User: An isoleucine sits in a loop of ubiquitin-related modifier 1 homolog from Culex quinquefasciatus, just past an aspartate and a tyrosine. That protein is our target, and the binder is a 92-residue minibinder.

Target: MDDTIDDEVISAGSTITVEFSGGAETLFGGVREHVVPLDGSKIVLLEEMLRWLRDNLLTGDAGLFMQENTVRPGILVMINDTDWDLMGEIDYILQPGDHILFISTLHGG

Starting design: GPPLTPKQEKLRKKQLKQAKKLIKKELDKFDKFLKKNPGITDEEFAAKLIALTQELFDIVTAKYPGLSTKDANKVVNKMAKNFLLAYRAANQ

Modelled complex:
């Protein structure tokens, strides 16, 4: 009883918010924001979430989103407004409530 | 950023070694905890590993200023990921 003073503890679903922009949303039915459930799944790693997105939400050509086990070159990844390059890239361990933004950019620059 | 000088790179390599030893020590403590608590659920395990990952990042950045934020995140997440995969393989 004493353990649940904080509303965040009661209402905190183990979810990740995923957002697509720069045209990447067209690969996901034109929907910009999605909720990825962590509860009842074994998703812990960013790499695992990418596979989940591919297998469950992707409607477009998978090669335009993923290459092997990571994002296609030309897709920028932001984790809570920080470039994933500073956060461990594909090895990043997800935190409940994370907001991950995928931005498709033009190749070459 | 600009490339590190030879002196800075030597410090970085030394502190990366030290960080790996510290992280391994803490993961070994967590492993002992898991062995004493075999009834832990996947959700409880995940929550504890996630919290430990954040703690390790905080400790590493405080103790090893020769490591960039990128270095600290990379080593902590990689070693925690390796621990996770080993745990899953042993408990499947």

How do they meet?

Model: Structures and binding changes alike are predicted by computer, not measured in the lab. The isoleucine, target I93, lies against binder T53 on helix 2 and A80 on helix 3. Helix 3 also runs past the target's hydrophobic V44 and L45, its backbone at L86 and M87, and its acidic E47, E48, D85 and D91.

User: In the first trial, does binding survive the helix 3 substitution K81I intact?

Model: No, it is predicted to weaken sharply. Binder K81 rests against target L45 and forms salt bridges with E47 and D91. With isoleucine, the binder cannot be placed reliably, plausibly because a short, neutral side chain leaves those acids unpaired. The starting design remains the current lead.

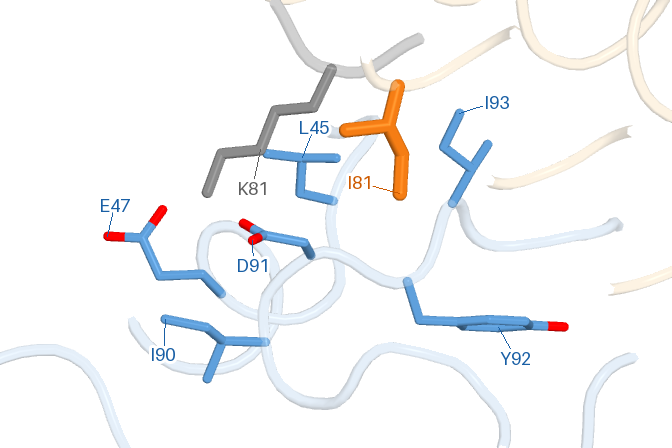
Binder K81I near target L45, E47 and D91, with the old side chain gray, the new one orange and target residues blue. These views use one predicted model apiece and draw its polar contacts as dashes; the text counts only contacts that most of the models share.

User: Should I expect N77W, also on helix 3, to leave binding intact or change it?

Model: Expect a large change for the worse. Binder N77 hydrogen-bonds to the target backbone at M87 and I93. Tryptophan keeps only the M87 bond and leans on target M87, G88 and Y92. The binder shifts and its N73 loses hold of the target, suggesting that the ring is too bulky.

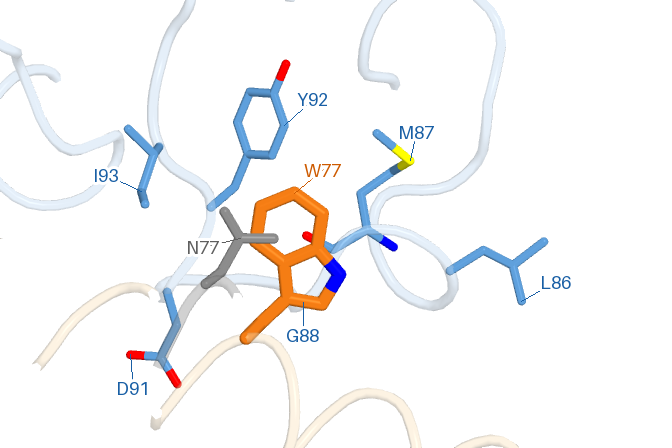
Binder N77W with target M87, G88, Y92 and I93.

User: Would swapping the current lead for T53Y, on helix 2, improve our hit?

Model: No, it is a predicted setback. Tyrosine keeps threonine's contact with target I93 and reaches Q95, but binder K70 and N73 lose contacts around target D85 and L86. The larger side chain may tilt the binder.

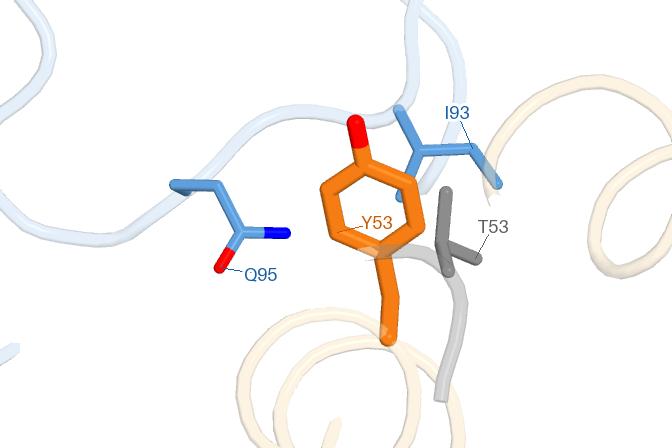
Binder T53Y beside target I93 and Q95.

User: Would the binder bind better or worse after L84Y on helix 3?

Model: Better, by prediction. Like leucine, tyrosine covers target V44 and L45, but it also meets and hydrogen-bonds to E48. That seems to outweigh the lost bond between binder R88 and the backbone of target K42. L84Y joins the current lead.

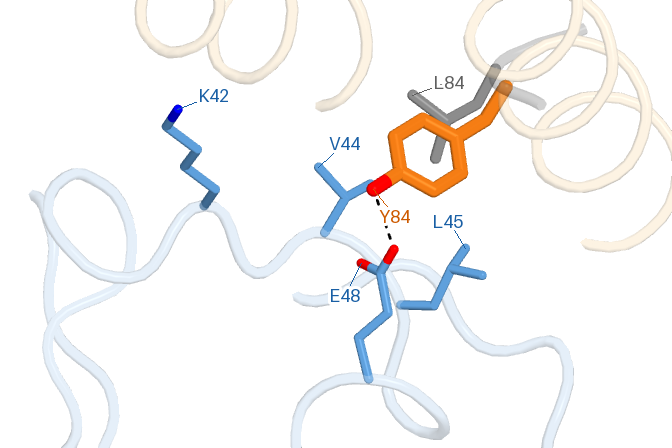
Binder L84Y with target V44, L45 and E48.

User: Does binding survive N73M and N77F, a turn apart on helix 3?

Model: Not intact: predicted binding weakens. Both new side chains touch target M87, and phenylalanine also lies along D91, Y92 and I93. Neither can make the asparagines' hydrogen bonds to the target backbone, a likely cost, though this trial cannot divide the blame.

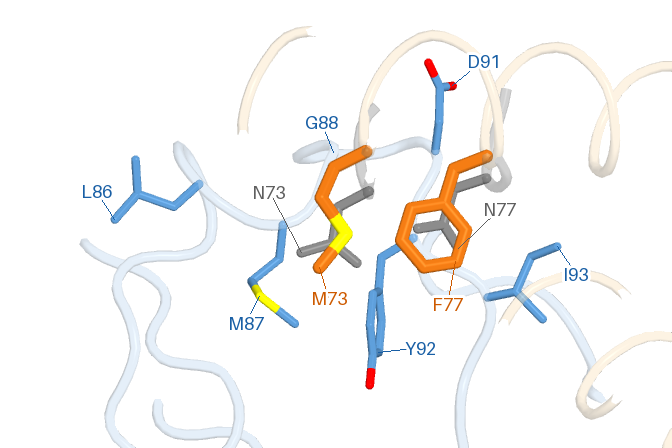
Binder N73M and N77F near target L86, M87, Y92 and I93.

User: Should I expect N77V to leave binding intact or change it?

Model: The prediction is a change much for the worse. No dependable binding arrangement emerges, so there are no new contacts to read. Valine cannot replace asparagine's bonds to target M87 and I93, and its branched shape may also suit the helix poorly.

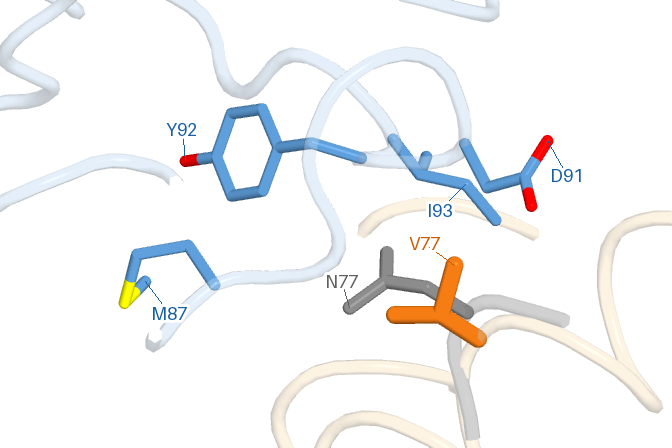
Binder N77V with target M87, D91, Y92 and I93.

User: Would pairing N77V with K70R, earlier on helix 3, improve on the current lead?

Model: No, it is a large computed setback, again without a trustworthy placement. Arginine could in principle keep lysine's salt bridge to target D85, but it does not rescue N77V, and its own effect is unknown.

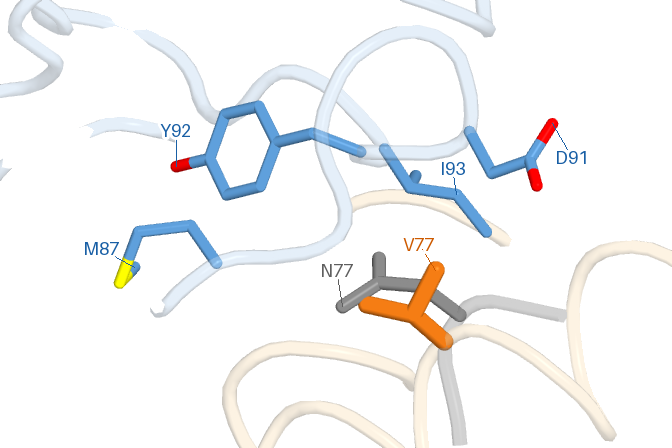
Binder N77V, from the pair with K70R, near target M87, Y92 and I93.

User: Would binding be better or worse after N73F?

Model: Worse, as modelled. Phenylalanine still touches target M87 but gives up asparagine's hydrogen bond to the L86 backbone. Extra hydrophobic surface apparently does not repay that loss.

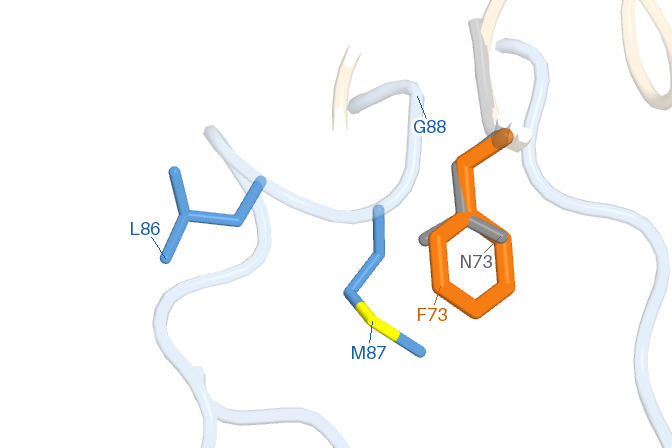
Binder N73F beside target L86, M87 and G88.

User: Does binding survive N73E intact?

Model: No, it is expected to weaken. Again the target M87 contact stays and the L86 bond goes, and new contacts with target D7 and I10 do not compensate. Glutamate is polar but cannot donate a hydrogen bond to a backbone carbonyl, which may be what this position needs.

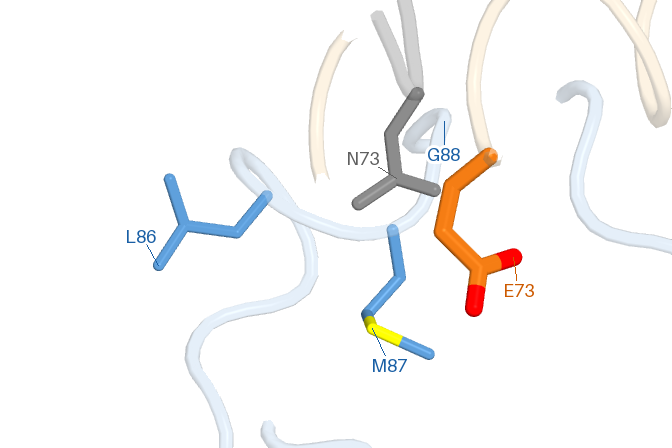
Binder N73E beside target L86, M87 and G88.

User: Should I expect N73M with K81R to change binding?

Model: Yes, expect it to become far worse. Arginine keeps the salt bridges to target E47 and D91, but methionine loses the bond to target L86. Binder N77 also loses its bond to target I93, and binder A80 its contact there. Neither substitution is isolated here.

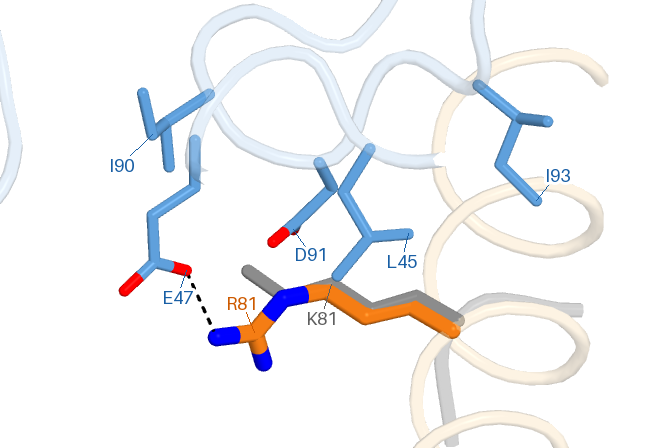
Binder K81R, from the pair with N73M, near target L45, E47 and D91.

User: Would E43D on helix 2, together with N77H, improve our hit?

Model: Yes, a slight predicted improvement. Binder D43 stays against target D39, despite their like charges, and gains a hydrogen bond to the target's G40 backbone. Histidine keeps asparagine's contacts with target Y92 and I93, including the I93 backbone bond, but drops the M87 bond. Either could be responsible, and both enter the current lead.

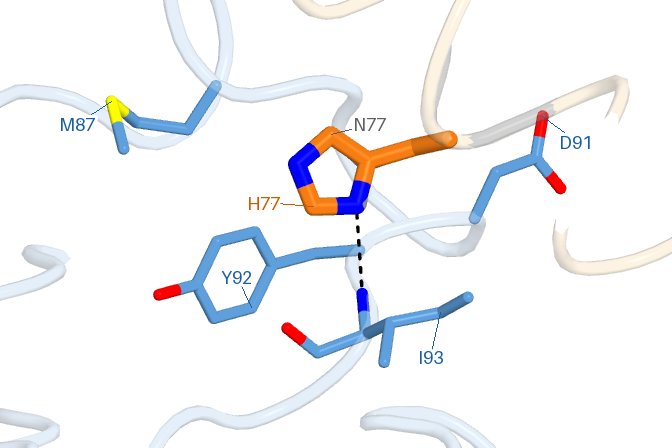
Binder N77H with target M87, Y92 and I93.

User: Would binding be better or worse after K81R alone?

Model: Probably worse, though the prediction is uncertain. Arginine meets target L45, E47 and D91 just as lysine does, so the contacts do not explain a difference. Lysine stays.

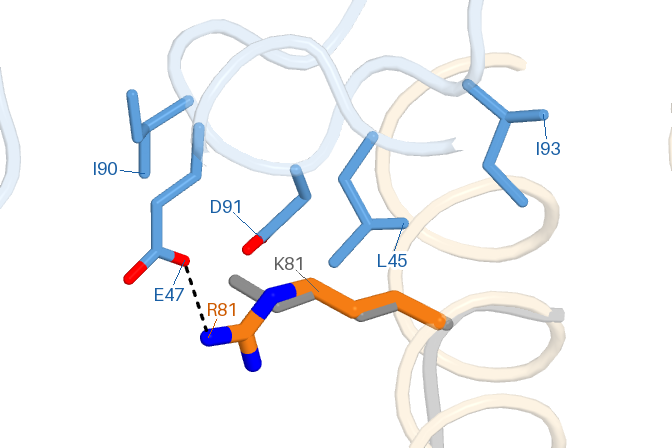
Binder K81R near target L45, E47 and D91.

User: Does binding survive the reversal H77N intact?

Model: Yes, predicted binding is about the same. Asparagine regains the bond to target M87, and both residues bond to the I93 backbone. This hints that E43D supplies the earlier small gain. The current lead keeps histidine.

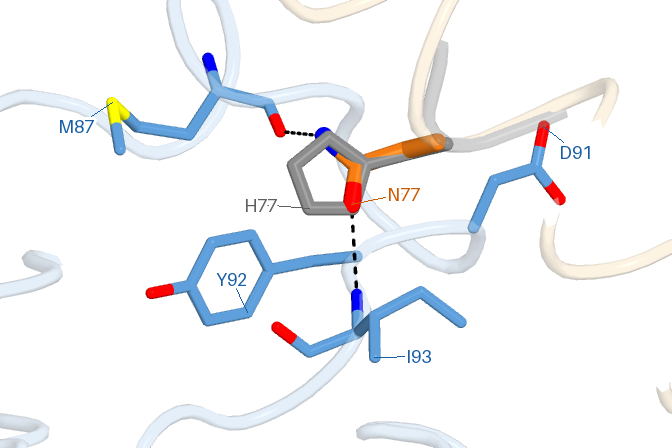
Binder H77N with target M87, Y92 and I93.

User: Should I expect H77D with K81I to leave binding intact or change it?

Model: Expect a severe change for the worse. No credible complex is found. The pair removes histidine's hydrogen-bond donor and lysine's positive charge while adding an acid near target D91, which may repel it. K81I is already damaging alone, so aspartate's share is unclear.

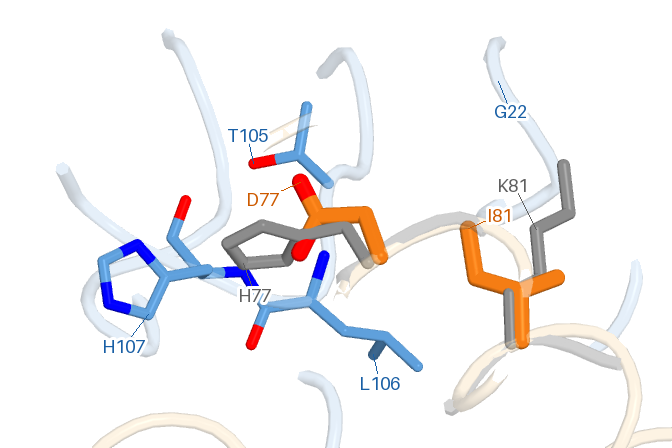
Binder H77D and K81I, with the old binder laid onto the new pose and target G22, T105, L106 and H107 drawn.

User: Would swapping the current lead for K81N improve our hit?

Model: No, it is a modelled setback. Asparagine still touches target L45 and bonds to the D91 backbone, but the salt bridges to E47 and D91 vanish. A neutral polar group seems a poor replacement for that charge.

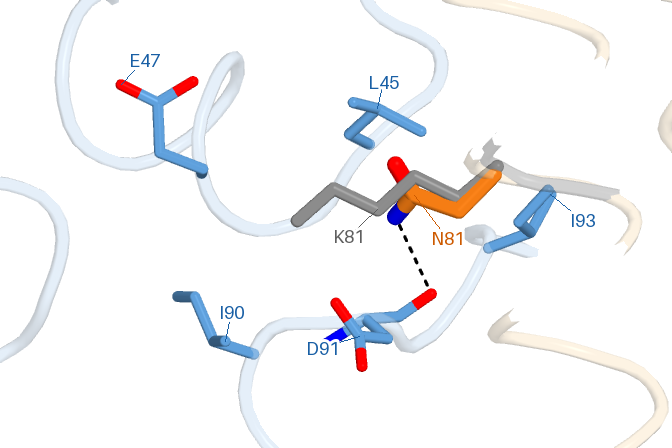
Binder K81N near target L45, E47 and D91.

User: Would the binder bind better or worse after K70A?

Model: Neither, it is predicted to be similar. Alanine keeps the contact with target L86 and loses the salt bridge to D85, which therefore looks dispensable, perhaps because water competes for it. The current lead keeps K70.

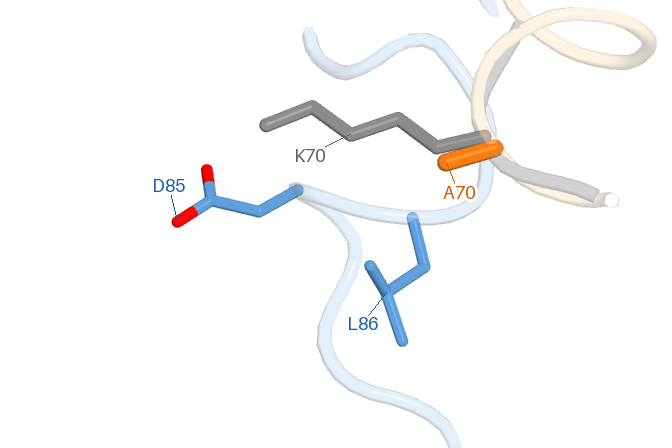
Binder K70A beside target D85 and L86.

User: Does binding survive Q54A, on helix 2, intact?

Model: Yes, and it improves slightly in the prediction. Glutamine and alanine both only graze target Q95, so the contacts offer no explanation. Q54A is carried forward.

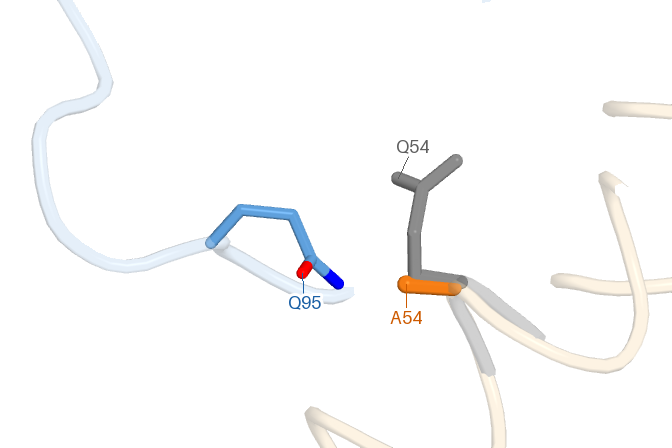
Binder Q54A beside target Q95.

User: Should I expect I50A, a turn away, to leave binding intact or change it?

Model: Expect a change for the better. Isoleucine presses its side chain against target Q95, whereas alanine keeps only the hydrogen bond from the binder's backbone to that glutamine. Less hydrophobic bulk beside a polar residue may let the helix settle more comfortably. I50A joins the current lead.

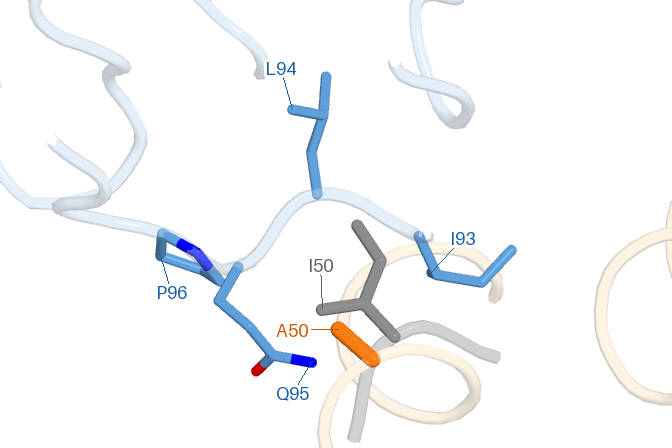
Binder I50A with target I93, L94, Q95 and P96.

User: Would K74T, on helix 3, improve our hit?

Model: No, it is computed to be a lateral change. Lysine and threonine each merely brush target G88, so there seems little to gain or lose. The current lead keeps K74.

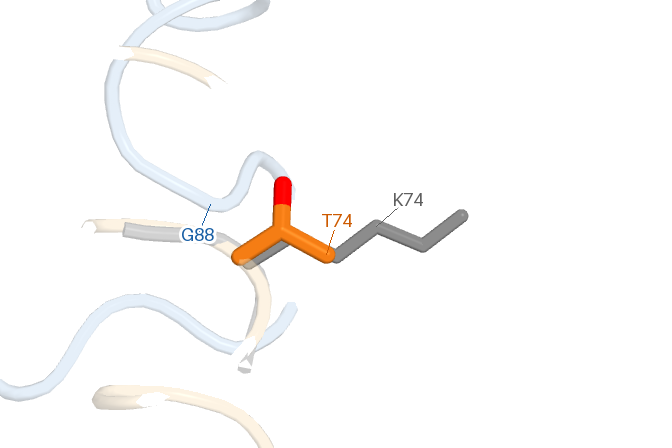
Binder K74T beside target G88.

User: Which design comes out best overall?

Model: The one carrying E43D, I50A, Q54A, N77H and L84Y. It is predicted to bind far better than the starting design, and its interface is modelled with confidence.

Final design: GPPLTPKQEKLRKKQLKQAKKLIKKELDKFDKFLKKNPGITDDEFAAKLAALTAELFDIVTAKYPGLSTKDANKVVHKMAKNFYLAYRAANQ

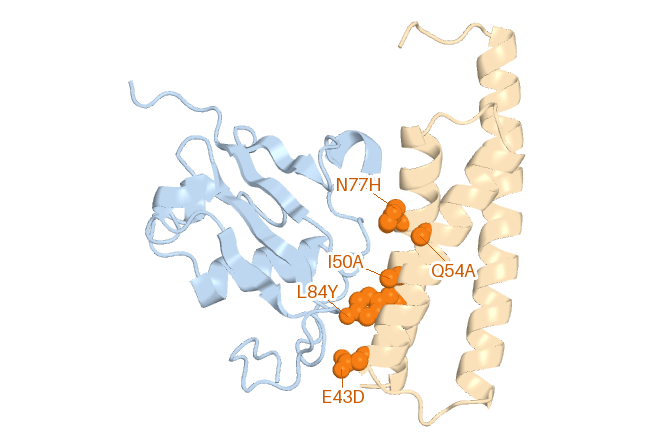
The final complex, with the target pale blue, the binder pale orange and side chains that differ from the start as orange spheres.

User: What does this target want from a binder?

Model: The predictions favor a helix 3 whose polar groups match the target's backbone and acids. At binder position 73 that means asparagine, bonding to the backbone of target L86, and at 77 asparagine or histidine, bonding to that of target I93. Position 81 does best with lysine between target E47 and D91, with even arginine probably inferior. At 84, tyrosine both covers target V44 and L45 and bonds to E48.

On helix 2, they favor small side chains: alanine at 50 and, more mildly, at 54 near target Q95, threonine over tyrosine at 53 against target I93, and perhaps aspartate at 43. Binder positions 70 and 74 look tolerant, accepting alanine and threonine respectively. The changes to avoid are hydrophobic or acidic replacements at 73, hydrophobic ones at 77, bulk at 53 and loss of the positive charge at 81.